The target was a cupin from Alphaproteobacteria.

Target sequence: MTMPTVSLFEQAAELAHAVLADWGAVPEPLGDEISHTSGRILTGGGGQFPESGYWRCTPGSWRCEIARAEFCQFLEGECTYTSDDGEIIEIRGGDTAWFPEGWKGRCDVRRTMGKTYVIL

Starting nanobody, numbered sequentially along the chain: QVQLVESGGGLVQAGGSLRLSCAASRSINNIYIMGWYRQAPGKQRELVADISIGGSTNYADSVKGRFTIARDNAKNTAYLQMNSLKPEDTAVYYCNAELGGGHNTLLWGQGTQVTVSS

All structures and binding outcomes described here were computed, and none was measured.

## Variant 1: I33V/L106V

I33V/L106V lowered the predicted affinity. In CDR3, L106 had packed against target E65 and A67 and shared a backbone hydrogen bond with E65, whereas the shorter valine only grazed them. In CDR1, position 33 lost a marginal contact with target R68. The weakened CDR3 contact was a plausible cause, although the mutations were not separated.

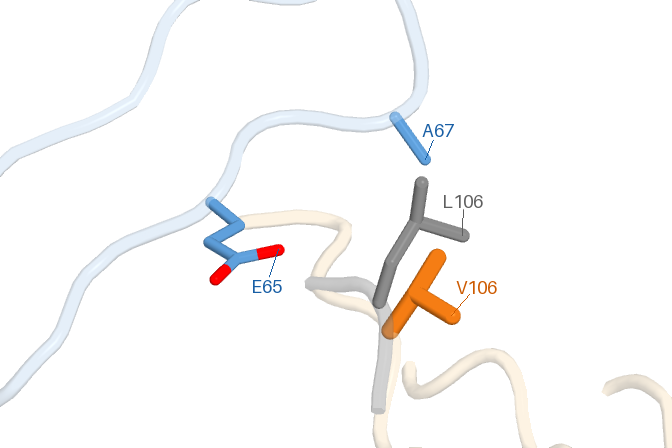
L106V beside target E65 and A67, with the old side chain in gray, the new one in orange and target residues in blue. These views use one predicted model apiece and draw its polar contacts as dashes; the text follows the consensus of the predictions, so the two can differ.

## Variant 2: Y32T/I33Y

The predicted outcome of Y32T/I33Y for target engagement was a loss. Y32 in CDR1 had lain against target G46, G47 and F49, hydrogen-bonding to E51 and the G46 backbone. Threonine kept only the glycine contacts. Y33 reached target G47 and F49, but moving the ring along by one residue apparently did not compensate, and CDR3 lost backbone bonds to target W55, K115 and A67.

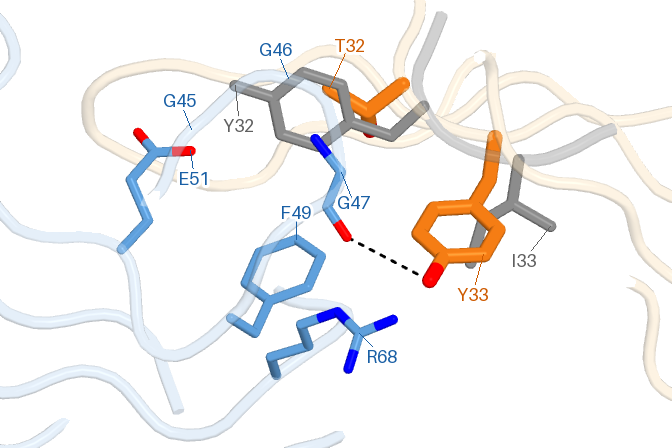
Y32T/I33Y with target G45, G46, G47, F49, E51 and R68.

## Variant 3: L107V

With L107V, the binder was expected to bind about equally well. Valine gave up the leucine's packing against target E28, while binder T105 gained contact with target E65. The E28 contact therefore seemed dispensable. The starting design remained the parent sequence.

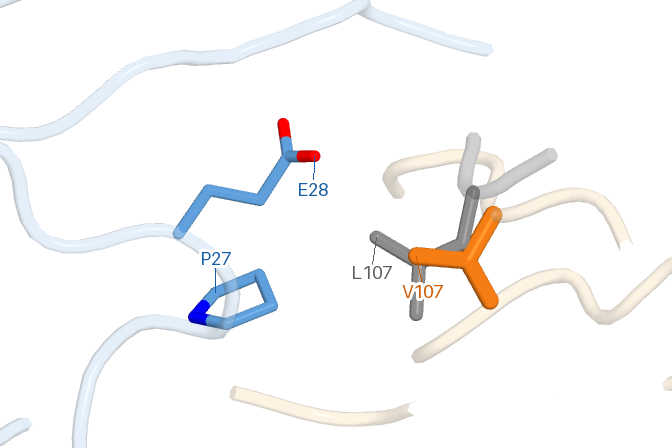
L107V near target P27 and E28.

## Variant 4: R26L/Y32L

R26L/Y32L reduced the computed affinity. L32 still packed against target G46, G47 and F49, but lacked the tyrosine's ring and hydrogen bonds. L26 lost the arginine's faint contact with target A25 to P27, and binder V2 no longer packed or hydrogen-bonded with P27. Either mutation could have been responsible.

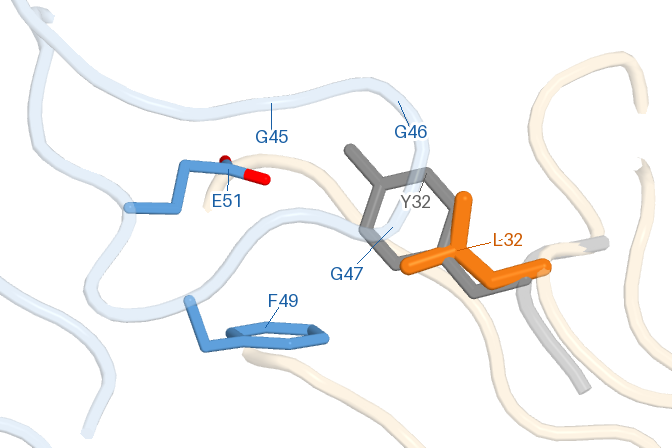
Y32L with target G45, G46, G47, F49 and E51.

## Variant 5: G101D/T105Q

The modelled effect of G101D/T105Q on engagement was an improvement. In CDR3, D101 retained the glycine's backbone hydrogen bond to target W55. The longer Q105 packed against target W62 and C64, where threonine had made only glancing contacts nearby. Added packing or a less flexible loop may have helped, but neither mutation could be credited alone. This variant became the parent sequence.

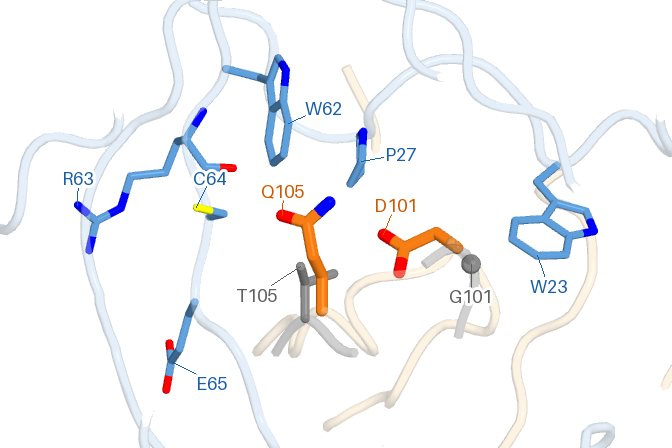
G101D/T105Q with target W23, P27, W62, R63, C64 and E65.

## Variant 6: N104S

With N104S, the binder was predicted to bind worse. N104 in CDR3 had packed against target F49 and I119 and formed a backbone hydrogen bond with A67. Serine touched A67, R68 and I119, but lost F49 and that bond. Binder D101 also lost its bond to target W55 and approached the like-charged target E51, suggesting that asparagine helped to position the loop.

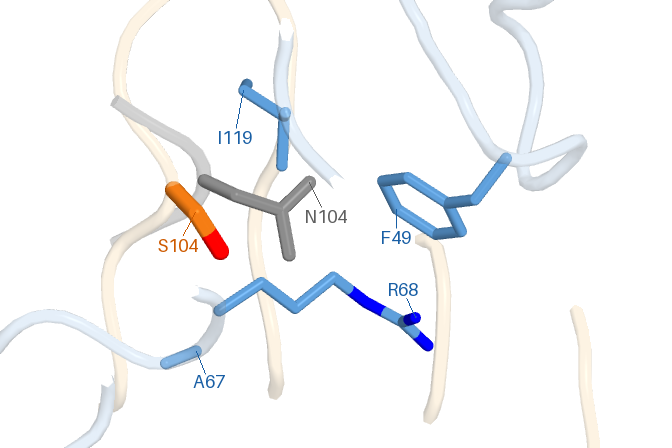
N104S with target F49, A67, R68 and I119.

## Variant 7: G102N/Q105T

G102N/Q105T lowered the modelled affinity. N102, in CDR3, packed against target W23 and W55 but lacked the glycine's backbone bond to K115. T105 exchanged packing on target W62 and C64 for a hydrogen bond to the E65 backbone. Binder H103 lost packing against target W55 and E70, so a side chain at 102 may have disturbed its neighbor.

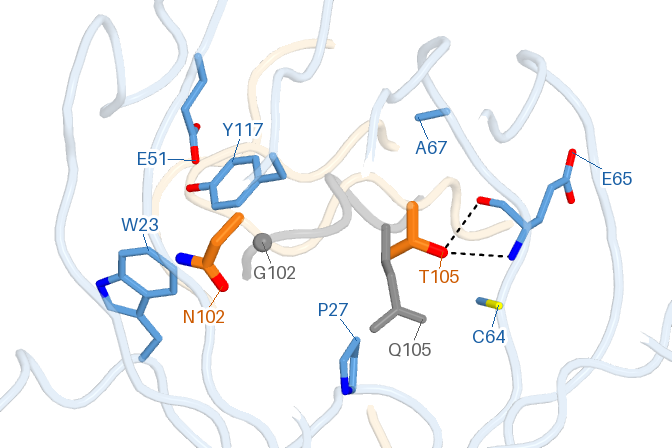
G102N/Q105T with target W23, P27, E51, C64, E65, A67 and Y117.

## Variant 8: E98Y/G102N

For E98Y/G102N, the computed outcome was a loss of engagement. Tyrosine at CDR3 position 98 packed against target F49, A67 and R68, but could not replace the glutamate's salt bridge to R68. N102 lay against target V26 and P27, without the bond to K115, and binder Y32 lost contacts with target G45, G46 and F49. The new packing apparently did not offset these losses.

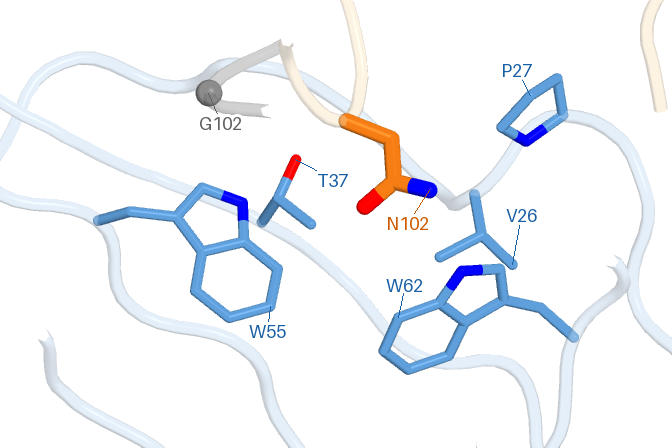
G102N with target V26, P27, T37, W55 and W62, with the old binder superposed on the new pose.

## Variant 9: G102H

With G102H, the binder was expected to bind about as well as before. Histidine lost the backbone bond to target K115, but packed against W23, I41 and E51 and hydrogen-bonded to E51. The pose shifted, and binder Y32 lost its bonds to target G46 and E51. Gains and losses appeared to cancel, and the parent sequence was retained.

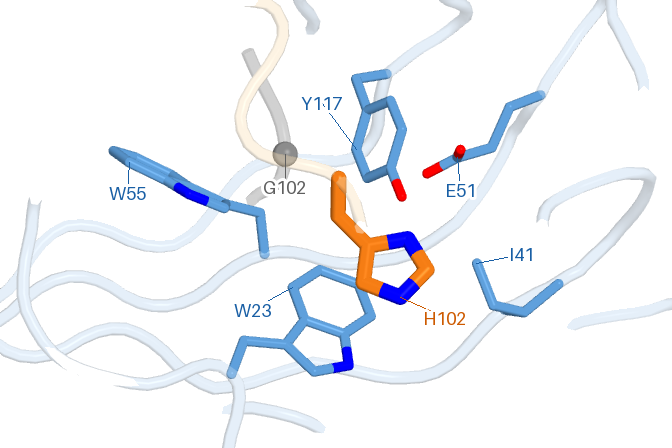
G102H with target W23, I41, E51, W55 and Y117.

## Variant 10: L106R

L106R raised the predicted affinity. Arginine preserved the leucine's packing on target E65 and A67 and its backbone bond to E65, and added a hydrogen bond to the A67 backbone. A long side chain with a positive, hydrogen-donating tip plausibly suited this acidic edge of a strand. Binder residues 101 to 103 also traded bonds to target W55 and K115 for contacts with W23 and E51. R106 was carried into the parent sequence.

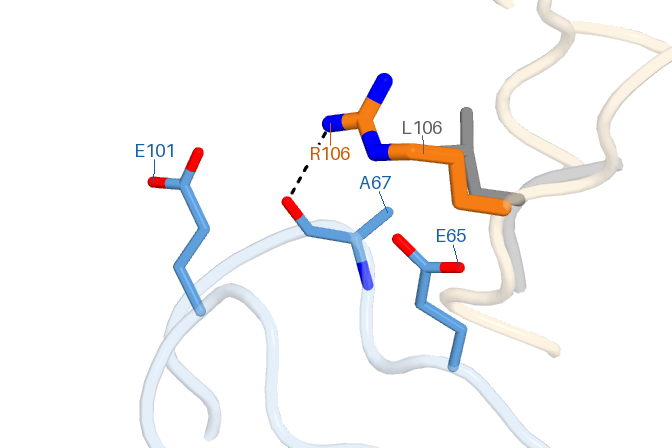
L106R with target E65, A67 and E101.

## Variant 11: L107Y

The predicted result of L107Y was a loss of engagement. Tyrosine packed against target P27 and E28 just as leucine had, while binder Q105 lost contact with P27. The larger ring gained no new partner, but the contacts did not clearly explain the decline.

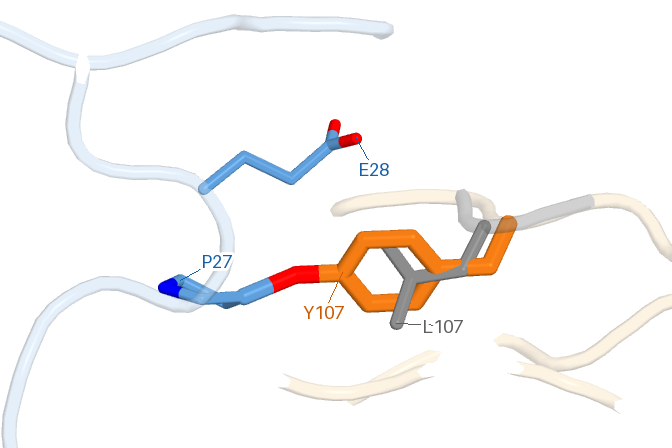
L107Y against target P27 and E28.

## Variant 12: R106K/L107G

With R106K/L107G, the binder was predicted to bind far worse. Lysine kept the positive charge and the backbone bond to target E65, but lost packing on E65 and the bond to the A67 backbone. Glycine abandoned target P27 and E28 and probably loosened the end of CDR3. The mutations' separate contributions were unresolved.

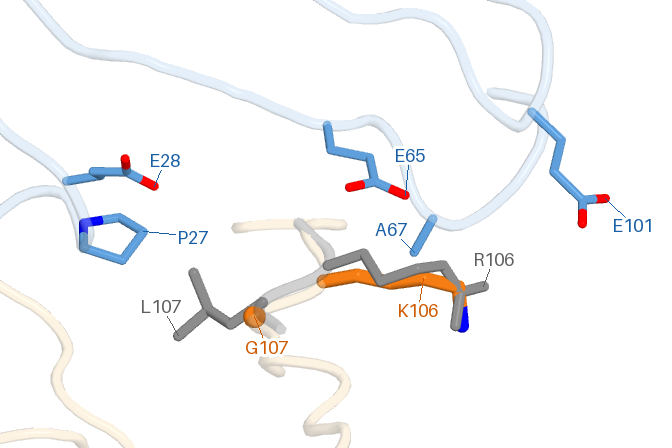
R106K/L107G with target P27, E28, E65, A67 and E101.

## Variant 13: E98R/N104I

E98R/N104I sharply lowered the predicted affinity. The complex could not be modelled with confidence, so the new contacts were unknown. In the parent sequence, E98 formed a salt bridge with target R68, and N104 hydrogen-bonded to target A67, R68 and E70. Arginine might have repelled R68, and isoleucine offered no side-chain hydrogen bonding.

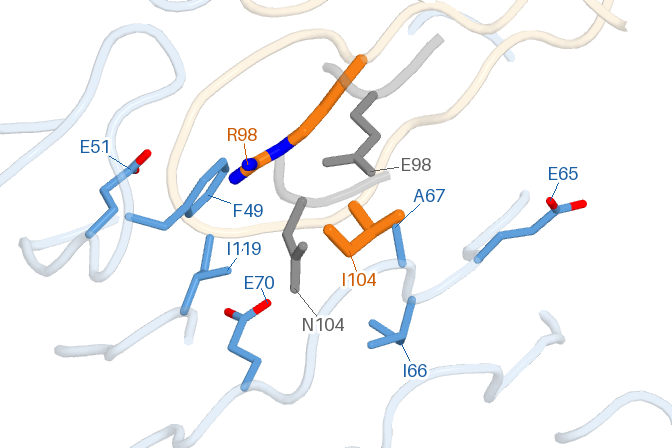
E98R/N104I with target F49, E51, E65, I66, A67, E70 and I119.

## Variant 14: Y32F/Q105T

The computed outcome of Y32F/Q105T was improved engagement. F32 packed against target G45 and G46, giving up the tyrosine's hydrogen bonds and its contacts with G47 and F49. The pose shifted, bringing binder I33 onto target G47 and F49 and CDR2 residue I53 onto G46. T105, the starting residue, kept only C64 of the glutamine's target partners. Shared nonpolar packing may have suited this glycine-rich loop, although neither mutation was isolated. Both entered the parent sequence.

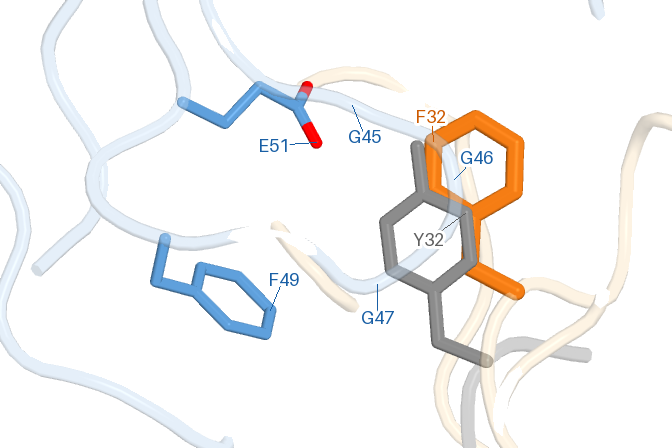
Y32F with target G45, G46, G47, F49 and E51.

## Variant 15: D101Y

With D101Y, the binder was expected to bind much less well. Tyrosine packed against target W23, I41, G45 and G46, and its backbone bonded to E51 instead of W55. Binder G102 lost its bond to target K115, and H103 left target W62 for W23 and T37. The ring seemed to gain its contacts by displacing the loop tip.

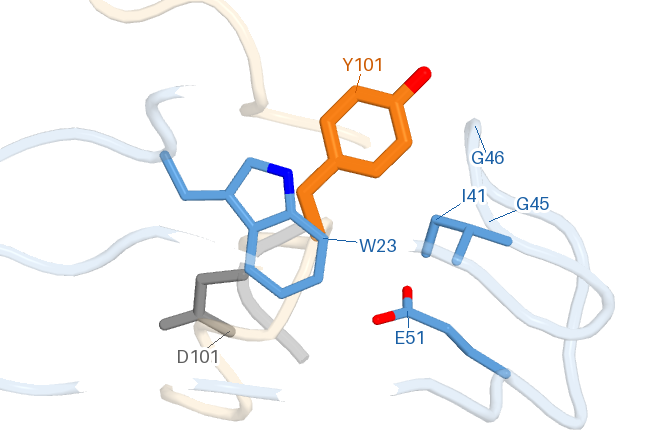
D101Y with target W23, I41, G45, G46 and E51, with the old binder superposed on the new pose.

## Variant 16: D101Y/G102F

D101Y/G102F greatly reduced the computed affinity. Y101 packed against target W23 and I41, and F102 lay along target W23 to P27. The backbone bonds to target W55 and K115 disappeared, as did the packing of binder I33 on target G47 and F49. A second ring did not rescue D101Y.

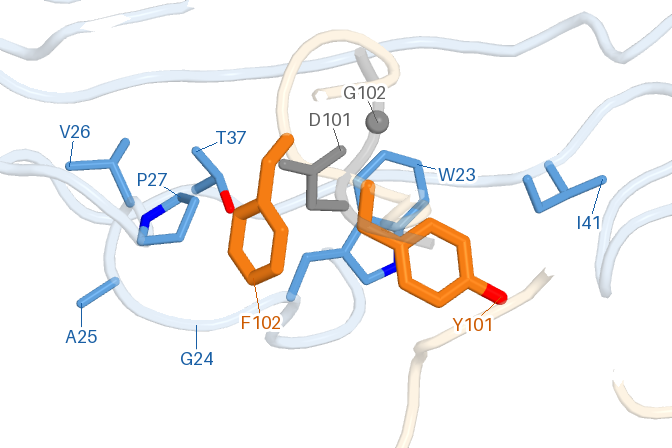
D101Y/G102F with target W23 to P27, T37 and I41, with the old binder superposed on the new pose.

## Variant 17: G100Y

The modelled outcome of G100Y was a large loss of engagement. This CDR3 glycine had only brushed target W23. Tyrosine packed against W23, W55, Y117 and I119 and hydrogen-bonded to E70, while binder F32 and I33 lost contact with target G45 and G47, respectively. Despite the extra contacts, a side chain here may have crowded the site or strained the loop.

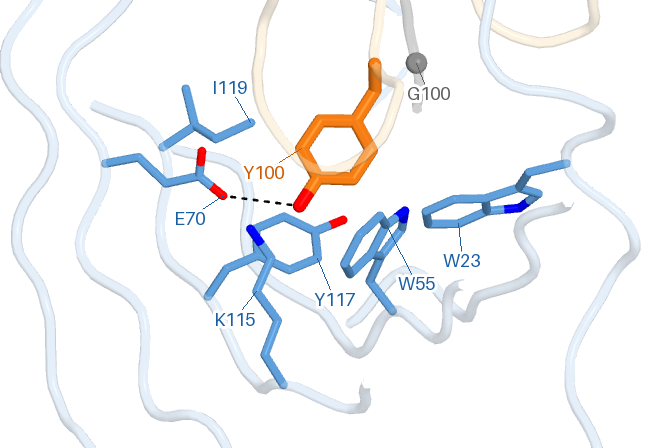
G100Y with target W23, W55, E70, K115, Y117 and I119.

## Variant 18: G100D

With G100D, the binder was predicted to bind far worse. Aspartate gained no favorable contact and placed its negative charge close to target E51. Repulsion probably contributed, but the similar result with tyrosine suggested that the loop also relied on glycine's small size or backbone freedom.

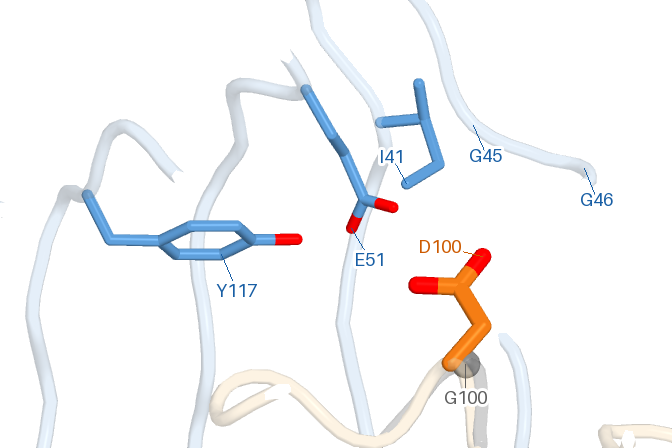
G100D with target I41, G45, G46, E51 and Y117.

## Variant 19: H103W/R106L

H103W/R106L markedly lowered the predicted affinity. H103 had nestled among target W55, W62, I66 and F99, hydrogen-bonding to E70, Y81 and K115. Tryptophan, probably too large for that pocket, lay instead against W23, G24 and P27 and bonded to T37 and the W23 backbone. L106 kept the packing and backbone bond but lost the salt bridge that R106 now made with target E65. Both changes probably contributed.

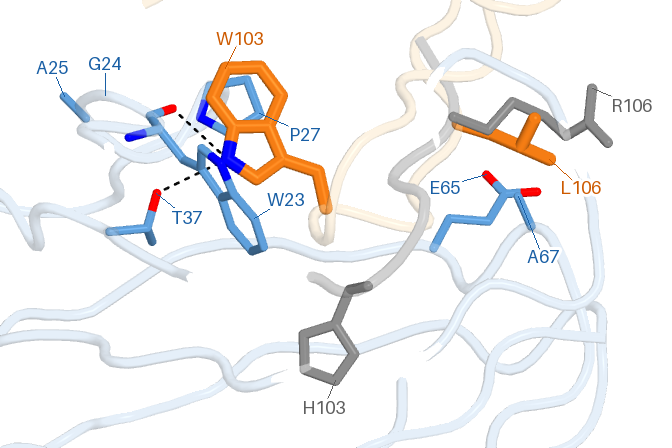
H103W/R106L with target W23, G24, A25, P27, T37, E65 and A67.

## Final design and target preferences

The best design was variant 14, which differed from the start by Y32F/G101D/L106R. It was predicted to bind far better than the starting nanobody, with a confidently modelled interface.

Final sequence: QVQLVESGGGLVQAGGSLRLSCAASRSINNIFIMGWYRQAPGKQRELVADISIGGSTNYADSVKGRFTIARDNAKNTAYLQMNSLKPEDTAVYYCNAELGDGHNTRLWGQGTQVTVSS

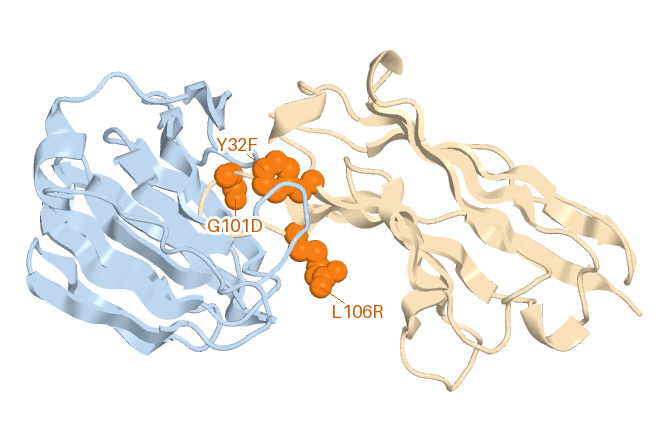
The final complex, with the target in pale blue, the binder in pale orange and side chains that differ from the start as orange spheres.

The predictions favored an interface carried by CDR3, with H103 in a target pocket that combined aromatic walls with polar E70, Y81 and K115. They favored glycine at binder position 100, and D101 and G102 with backbones bonded to target W55 and K115, although histidine was tolerated at 102. Along target E65 to R68, the preferred binder residues were acidic E98 opposite R68, N104 bonded to A67, and arginine at 106 beside E65.

At the periphery, the predictions favored aromatic F32 and aliphatic I33 against the target's G45 to F49 loop, and leucine or valine at binder position 107. They disfavored tyrosine at 100, 101 or 107, a negative charge at 100 and serine at 104, along with combinations that removed the E98 salt bridge or displaced H103. Added contacts generally did not improve predicted binding when they unseated the CDR3 tip.